# Nanobody variants against ClpS

The target is the bacterial ATP-dependent Clp protease adaptor ClpS.

Target sequence: MASADVETIAPPKTREKKSQKDKSTPKLIPRYNVVLLDDDDHTYDYVIEMLRKLFGHSRETAFQMACEVDATGRVIVYTATKERAEFKRDQIHAYGADWRIPHCQGSMSAIIEPAEPEGL

Starting nanobody, numbered sequentially along the chain: QLQLVESGGGLVQPGGSLRLSCEASGFTFSTYHMGWYRQAPGKQRELVAFIINDGYTIYADSVKGRFTISRDNAKNTVYLQMNSLRPEDTAIYYCATLSPLSPIGGGEGFYWGKGTPVTVSS

Predicted complex (target, then binder):
Amino acid sequence: MASADVETIAPPKTREKKSQKDKSTPKLIPRYNVVLLDDDDHTYDYVIEMLRKLFGHSRETAFQMACEVDATGRVIVYTATKERAEFKRDQIHAYGADWRIPHCQGSMSAIIEPAEPEGL
Amino acid sequence: QLQLVESGGGLVQPGGSLRLSCEASGFTFSTYHMGWYRQAPGKQRELVAFIINDGYTIYADSVKGRFTISRDNAKNTVYLQMNSLRPEDTAIYYCATLSPLSPIGGGEGFYWGKGTPVTVSS
């Protein structure tokens, strides 16, 4: 039986109902990419396991991301608000060393960068 | 010494089928990930299908529903069944293998076969 983990914590009760809404101008919320950077101290399997655990990516998506970072040196693994992107980057930095590589000293590196505006 | 020998390529009409085989030697086949990549003239080599050592399969969007990858660990062989072939599937098809211990970085984790050509043409 496959356990699809869709059970998320219900959103915290908001403090109050909606506040007065200023409608004078619509604003776009800036989005940021979390970008995983390559190195030769981490294996494909490490990247796949980490991306699945931290971001919930499918095995197919995580594998393709591992191939991309191997081929190009970087891959966008997540896009969100700045604060969420920073949190996920910090999770990558805390994930730990790859036990498969004896000289591995720690986590992979990631950065955040502004995302391109949504569009074709 | 690690060897990958592809076979089964050839000329086929659109809508036809081919089955590629890749026989491997020189490593513990059941522990490695196996796959098929292809390269058309003037294009970069691209993933077609990949099968993890535990049997999980991955497909490029362009071939989903038409191609099936499988492996037979007793015969040290990976297969690609290609159905409903289209002219854009024309390429040299390469067998590839990846150790679960291969590091990322520099693209040196894959071992490649010599390739088998597939031509889909009226």
């Amino acid at each position: 039986m496959a356990s699809a983990d869709v059970e998320t914590i219900a959103p915290p009760k908001t403090r109050e109902k909606k506040s007065q809404k200023d409608k004078s101008t619509p604003k776009l919320i800036p989005r940021y990419n979390v970008v995983l950077l390559d190195d030769d101290d981490h294996t494909y399997d490490y990247v796949i396991e980490m991306l699945r655990k931290l971001f919930g990516h499918s095995r197919e998506t995580a594998f393709q991301m591992a191939c991309e970072v191997d081929a190009t040196g970087r891959v966008i693994v997540y896009t969100a608000t700045k604060e969420r992107a920073e949190f996920k980057r910090d999770q990558i930095h805390a994930y730990g060393a790859d036990w498969r590589i004896p000289h591995c000293q720690g986590s992979m590196s990631a950065i955040i960068e502004p995302a391109e505006p949504e569009g074709l | 010494q690690l060897q990958l020998v592809e076979s089964g390529g050839g000329l086929v009409q659109p809508g036809g089928s081919l089955r590629l085989s890749c026989e491997a030697s020189g490593f513990t086949f059941s522990t490695y990930h196996m796959g098929w990549y292809r390269q058309a003239p003037g294009k970069q080599r691209e993933l077609v299908a990949f099968i993890i050592n535990d049997g999980y399969t991955i497909y490029a969007d362009s071939v989903k529903g038409r191609f099936t990858i499988s492996r037979d660990n007793a015969k040290n062989t990976v297969y690609l069944q290609m159905n409903s072939l289209r002219p854009e599937d024309t390429a040299i098809y390469y067998c590839a293998t990846l150790s679960p211990l291969s590091p990322i970085g520099g693209g040196e984790g894959f071992y490649w076969g010599k390739g088998t050509p597939v031509t889909v043409s009226s």

Nothing here is measured: all structures and outcomes are computed predictions.

## 1. Y56->F and P103->G

Would dropping Y56->F with P103->G from the panel mean missing a better binder?

Result: Yes, it is predicted to bind better and becomes the parent for further mutations. In CDR2, F56 lies against target R59 as the tyrosine did. In CDR3, P103 rested on target D40, whereas G103 only brushes that area. Glycine's flexibility may let the loop resettle: binder I104 gains contact with target T43 and binder G106 bonds to target D70, although binder S102 loses its backbone bond to target Y44. Neither mutation can be credited alone.

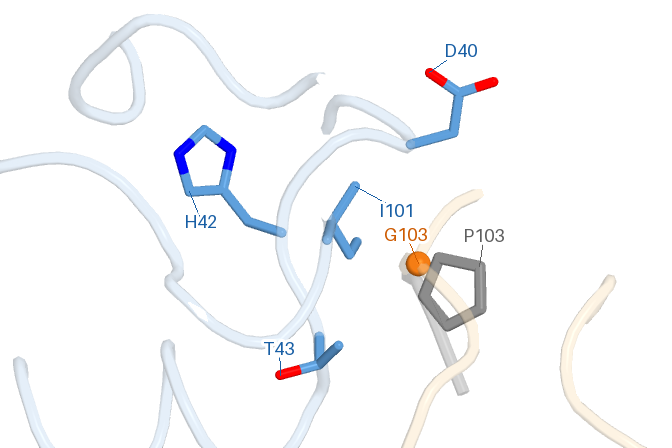
P103->G near target D40, H42, T43 and I101, with the old side chain gray, the new orange and target residues blue. Here and below, any dashes link polar atoms that lie close in one sampled model; a bond that most other predictions lack is treated as absent in the text.

## 2. F56->Y and I58->F

With F56->Y and I58->F, does the binder become less sticky toward the target?

Result: Yes, it is predicted to be less sticky. Either ring at binder position 56 meets target R59. Nearby in CDR2, F58 touches target E60 as well as F63, so lost contacts do not explain the decline.

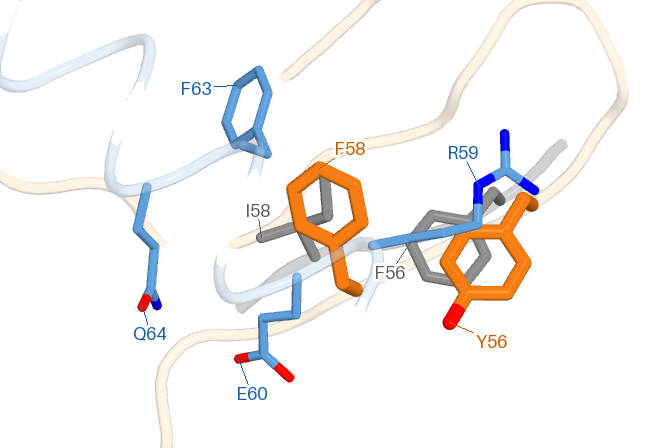
I58->F and F56->Y with target R59, E60, F63 and Q64.

## 3. I52->F

Does I52->F favour or disfavour binding?

Result: It strongly favours predicted binding, and this variant becomes the parent. In CDR2, I52 hardly reached target R59, while F52 nestles against target I48, R59 and F63. The larger ring probably fills space along these helices and buries more nonpolar surface.

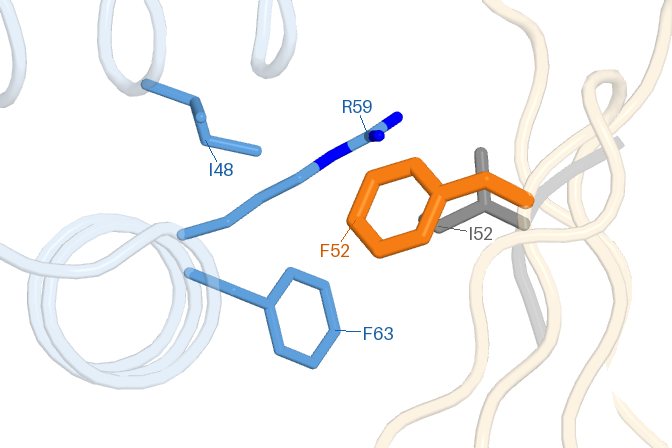
I52->F with target I48, R59 and F63.

## 4. L98->A

Is L98->A likely to harm binding?

Result: Yes, the predicted harm is large. L98 in CDR3 leans on target Y44, but alanine keeps no stable target contact. New backbone hydrogen bonds to target D70 apparently cannot replace leucine's hydrophobic cover for the ring.

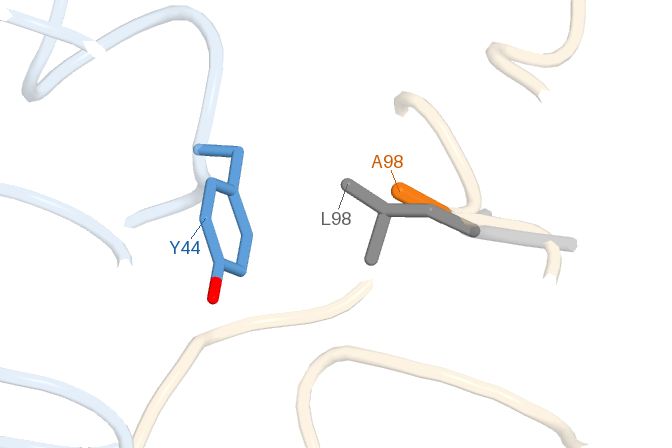
L98->A with target Y44.

## 5. I104->N

Does I104->N improve complementarity at the interface?

Result: No, predicted binding worsens. I104 in CDR3 sits among target D38, T43, Y44, V69 and D70. Asparagine keeps the backbone bond to target H42 but loses D38 and V69. A polar amide probably suits this partly hydrophobic pocket less well.

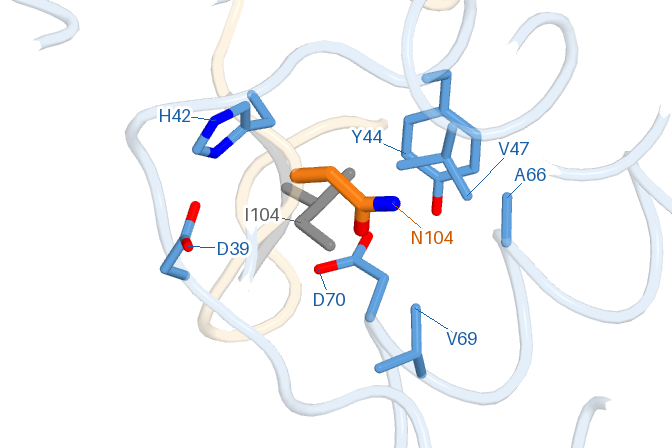
I104->N with target residues including H42, Y44, V69 and D70.

## 6. D54->S and F56->Y

How does D54->S with F56->Y alter the interaction?

Result: The predicted interaction is greatly diminished. D54 in CDR2 forms a salt bridge with target R59, which neutral serine cannot make, while Y56 stays against that arginine. Losing the charge pair is a plausible cause, though the two mutations are not separated.

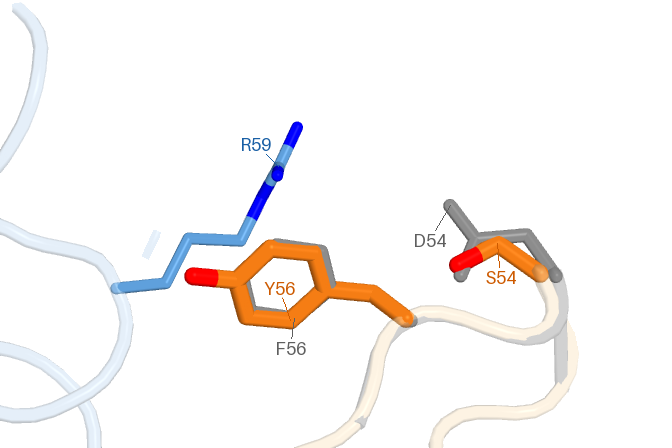
F56->Y and D54->S near target R59, with the parent laid onto the new pose.

## 7. D54->Y and L101->D

Would dropping D54->Y with L101->D mean missing a better binder?

Result: No, predicted binding declines. Tyrosine trades the salt bridge to target R59 for a glancing touch, and binder F52 also loses its packing there. In CDR3, aspartate only skims target R100, where leucine made firm contact, and forms no salt bridge despite its opposite charge. Either mutation could be responsible.

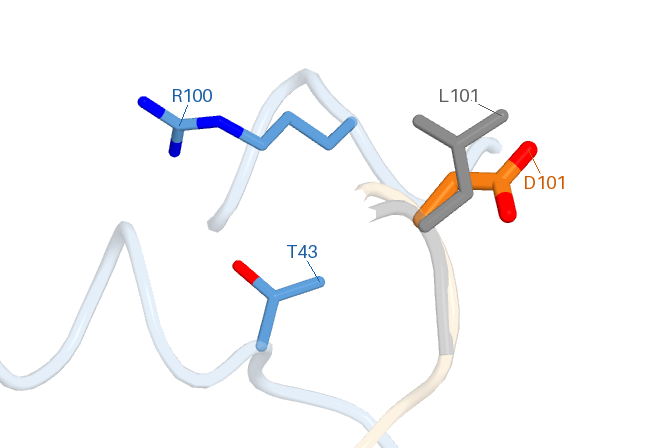
L101->D with target T43 and R100.

## 8. P100->D

With P100->D, does the binder become less sticky?

Result: Yes, it is predicted to be far less sticky. P100 in CDR3 lightly touches target T43, D45 and R100. Aspartate puts a negative charge beside target D45, suggesting repulsion, and removing proline may loosen the loop. The salt bridge between binder K64 and target E60 also disappears.

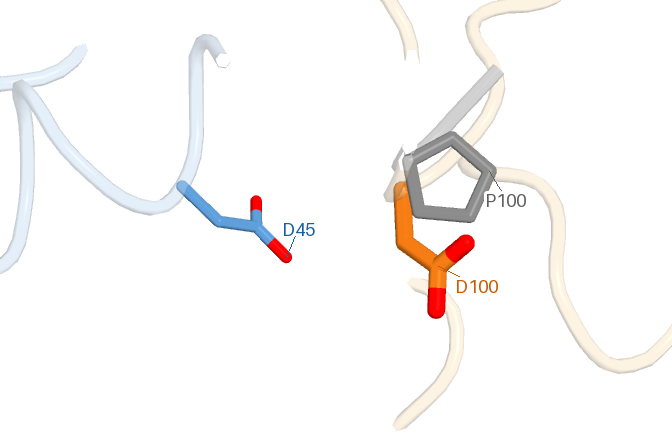
P100->D with target D45.

## 9. H33->R

Does H33->R favour or disfavour binding?

Result: It disfavours predicted binding. H33 in CDR1 hydrogen-bonds to target D45, and arginine forms a salt bridge instead. That apparent gain does not explain the outcome; perhaps the longer, charged side chain is costly to accommodate.

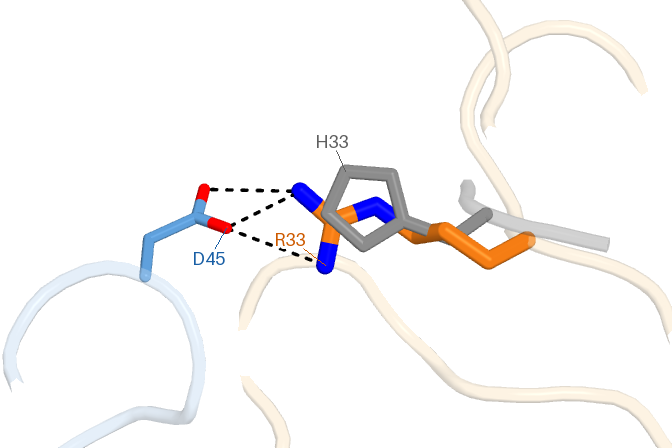
H33->R with target D45.

## 10. G107->R

Is G107->R likely to harm binding?

Result: Yes, it is predicted to be harmful. Arginine in CDR3 bonds to the backbone of target D40, pairs with target D41 and touches target I101. However, binder positions 106 and 107 give up their hydrogen bonds to target D70, which may matter more.

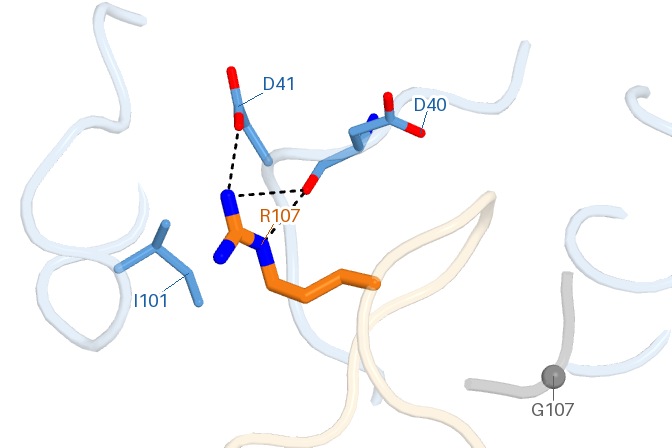
G107->R near target D40, D41 and I101, with the parent laid onto the new pose.

## 11. F50->I and D54->Y

Does F50->I with D54->Y improve complementarity?

Result: No, predicted binding worsens sharply. In the parent's CDR2, F50 rests on target F63 and D54 pairs with target R59. The variant replaces both that ring and that charge, but it cannot be placed reliably on the target, so its contacts are unknown.

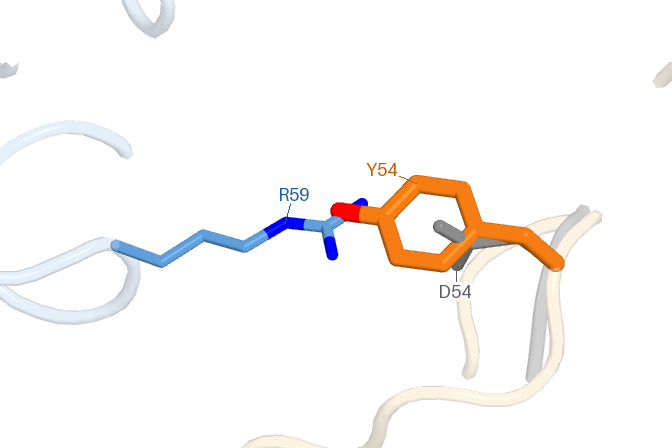
D54->Y near target R59, with the variant laid onto the parent's pose.

## 12. I104->F and E108->D

How does I104->F with E108->D alter the interaction?

Result: The predicted interaction is diminished. In CDR3, F104 keeps isoleucine's contacts and adds target V47, while the shorter D108 loses a faint touch on target D70. Binder G106 also loses one bond to D70. The bulky ring may shift the loop, but its effect is not isolated.

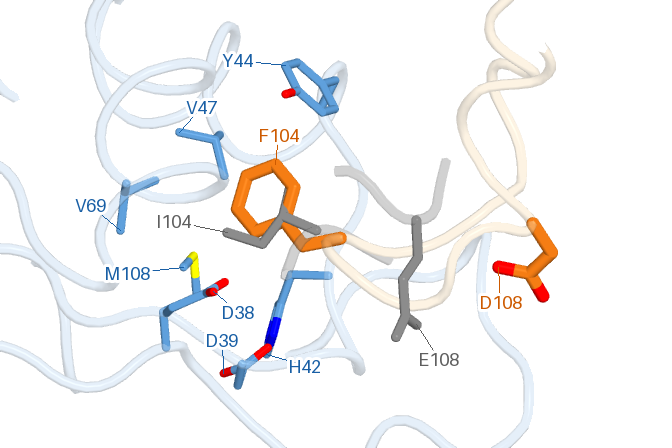
I104->F and E108->D with target residues including D38, Y44, V47 and V69.

## 13. F52->W and F56->S

Would dropping F52->W with F56->S mean missing a better binder?

Result: No, predicted binding declines steeply. In CDR2, W52 keeps target R59 and F63 but loses I48, and S56 hydrogen-bonds to R59 instead of lying against it. Binder G106 also lets go of target D70. An oversized ring at 52, a missing ring at 56, or both may be the cause.

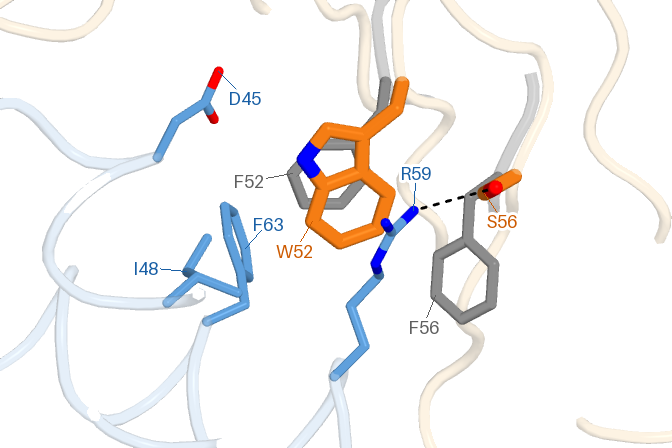
F52->W and F56->S with target D45, I48, R59 and F63.

## 14. L101->I and I104->N

With L101->I and I104->N, does the binder become less sticky?

Result: Yes, it is predicted to be less sticky. Isoleucine at binder position 101 only grazes target R100. Binder N104 bonds to the backbone of target A66 but loses target D38, T43 and V69. Since I104->N is unfavourable alone, the role of L101->I is unclear.

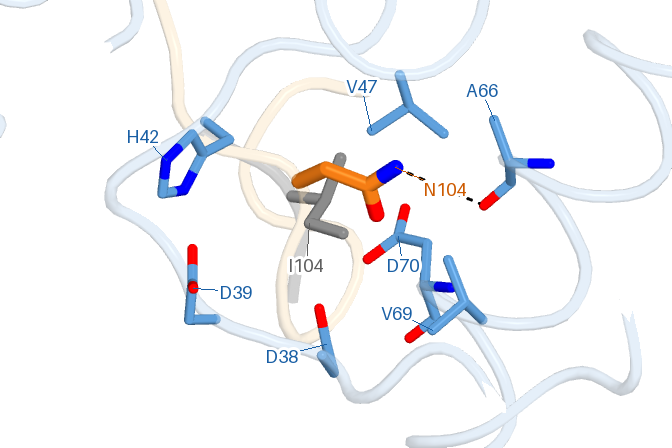
I104->N with target residues including D38, H42, A66 and V69.

## 15. I104->N and G105->I

Does I104->N with G105->I favour or disfavour binding?

Result: It disfavours predicted binding. CDR3 appears to slip by one residue: I105 takes over the backbone bond to target H42 and meets target Y44, V47, D70 and M108, while N104 bonds to target D40. The hydrogen bond that G105 made to target D70 is lost. Moving the isoleucine along seems not to reproduce the parent's fit.

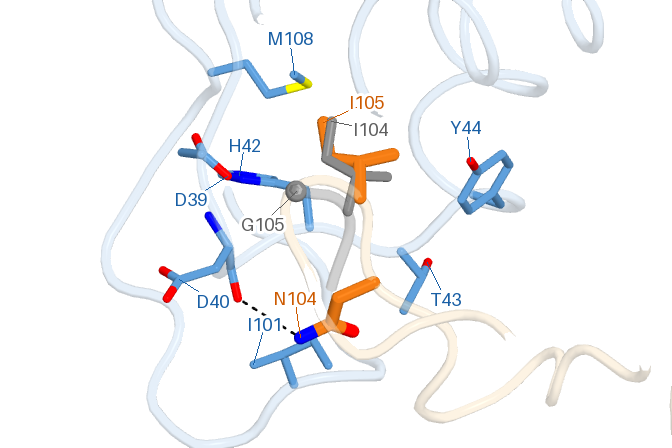
I104->N and G105->I with target residues including D40, H42, Y44 and M108.

## 16. G103->E

Is G103->E likely to harm binding?

Result: Yes, harm is predicted. Glutamate presses on target D40, H42 and I101, which glycine only brushed, but binder G106 loses its bonds to target D70. The side chain may displace CDR3, and it adds negative charge to an acidic patch.

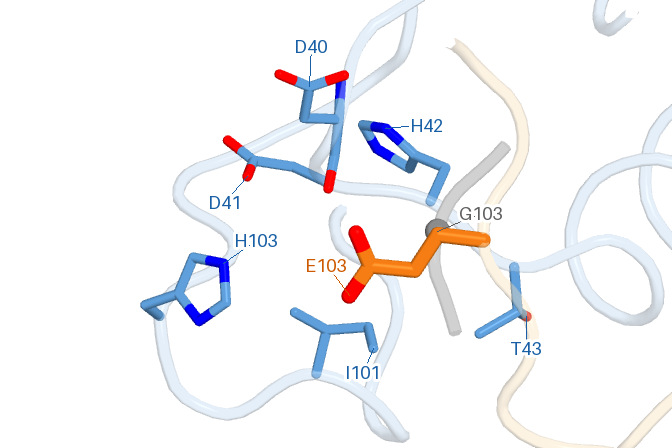
G103->E with target residues including D40, D41, H42 and I101.

## 17. I58->M

Does I58->M improve complementarity?

Result: No, predicted binding worsens. Both CDR2 side chains contact target E60 and F63, so local contacts offer no explanation. Farther away, binder I104 loses target T43 and V69, which may contribute.

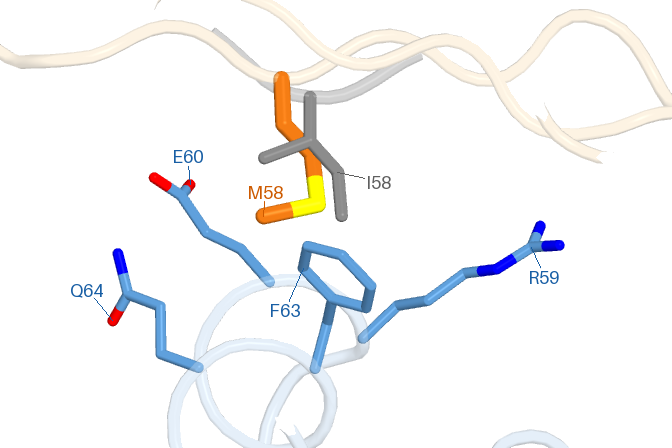
I58->M with target R59, E60, F63 and Q64.

## 18. G103->Y

How does G103->Y alter the interaction?

Result: The predicted interaction is greatly diminished. Tyrosine reaches from CDR3 to target D40, I101 and H103, but binder I104 loses target T43 and binder K64 loses its salt bridge to target E60. As with glutamate, bulk in place of glycine seems to disturb the fit elsewhere.

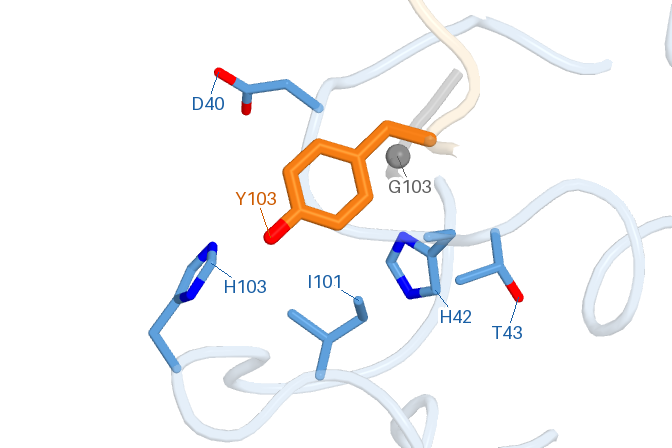
G103->Y with target D40, H42, T43, I101 and H103.

## What the predictions favour

The best design is variant 3, which carries I52->F, Y56->F and P103->G. It has a confidently modelled interface and is predicted to bind far better than the start.

Final sequence: QLQLVESGGGLVQPGGSLRLSCEASGFTFSTYHMGWYRQAPGKQRELVAFIFNDGFTIYADSVKGRFTISRDNAKNTVYLQMNSLRPEDTAIYYCATLSPLSGIGGGEGFYWGKGTPVTVSS

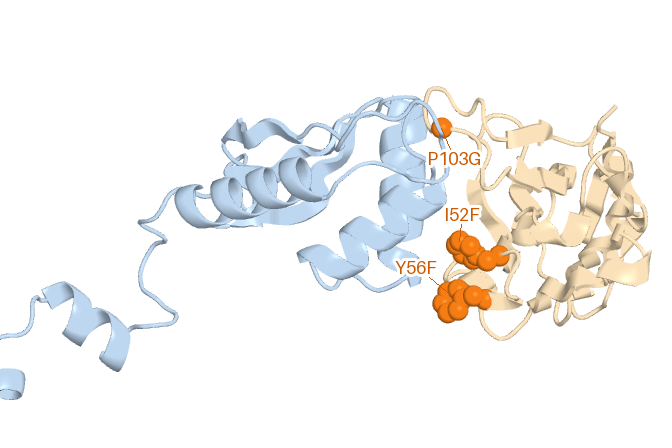
The final complex, with the target pale blue, the binder pale orange and side chains that differ from the start as orange spheres.

Against target I48, R59 and F63, the predictions favour a largely hydrophobic CDR2, most clearly phenylalanine at 52, with isoleucine preferred over methionine at 58. They also support keeping binder F50, F56 and the D54 salt bridge to target R59, though that evidence comes from paired mutations.

In CDR3, they favour aliphatic anchors: L98 on target Y44, and I104 in the pocket beside target V69. Glycine suits binder position 103, and glycines at 105 to 107 present their backbone to target D70. Near target D45, binder H33 and P100 fare better than the charged replacements tried.

The predictions argue against trimming binder L98, making position 104 polar, placing an acid beside target D45, or adding large side chains at binder 103 and 107, even when those bring new contacts.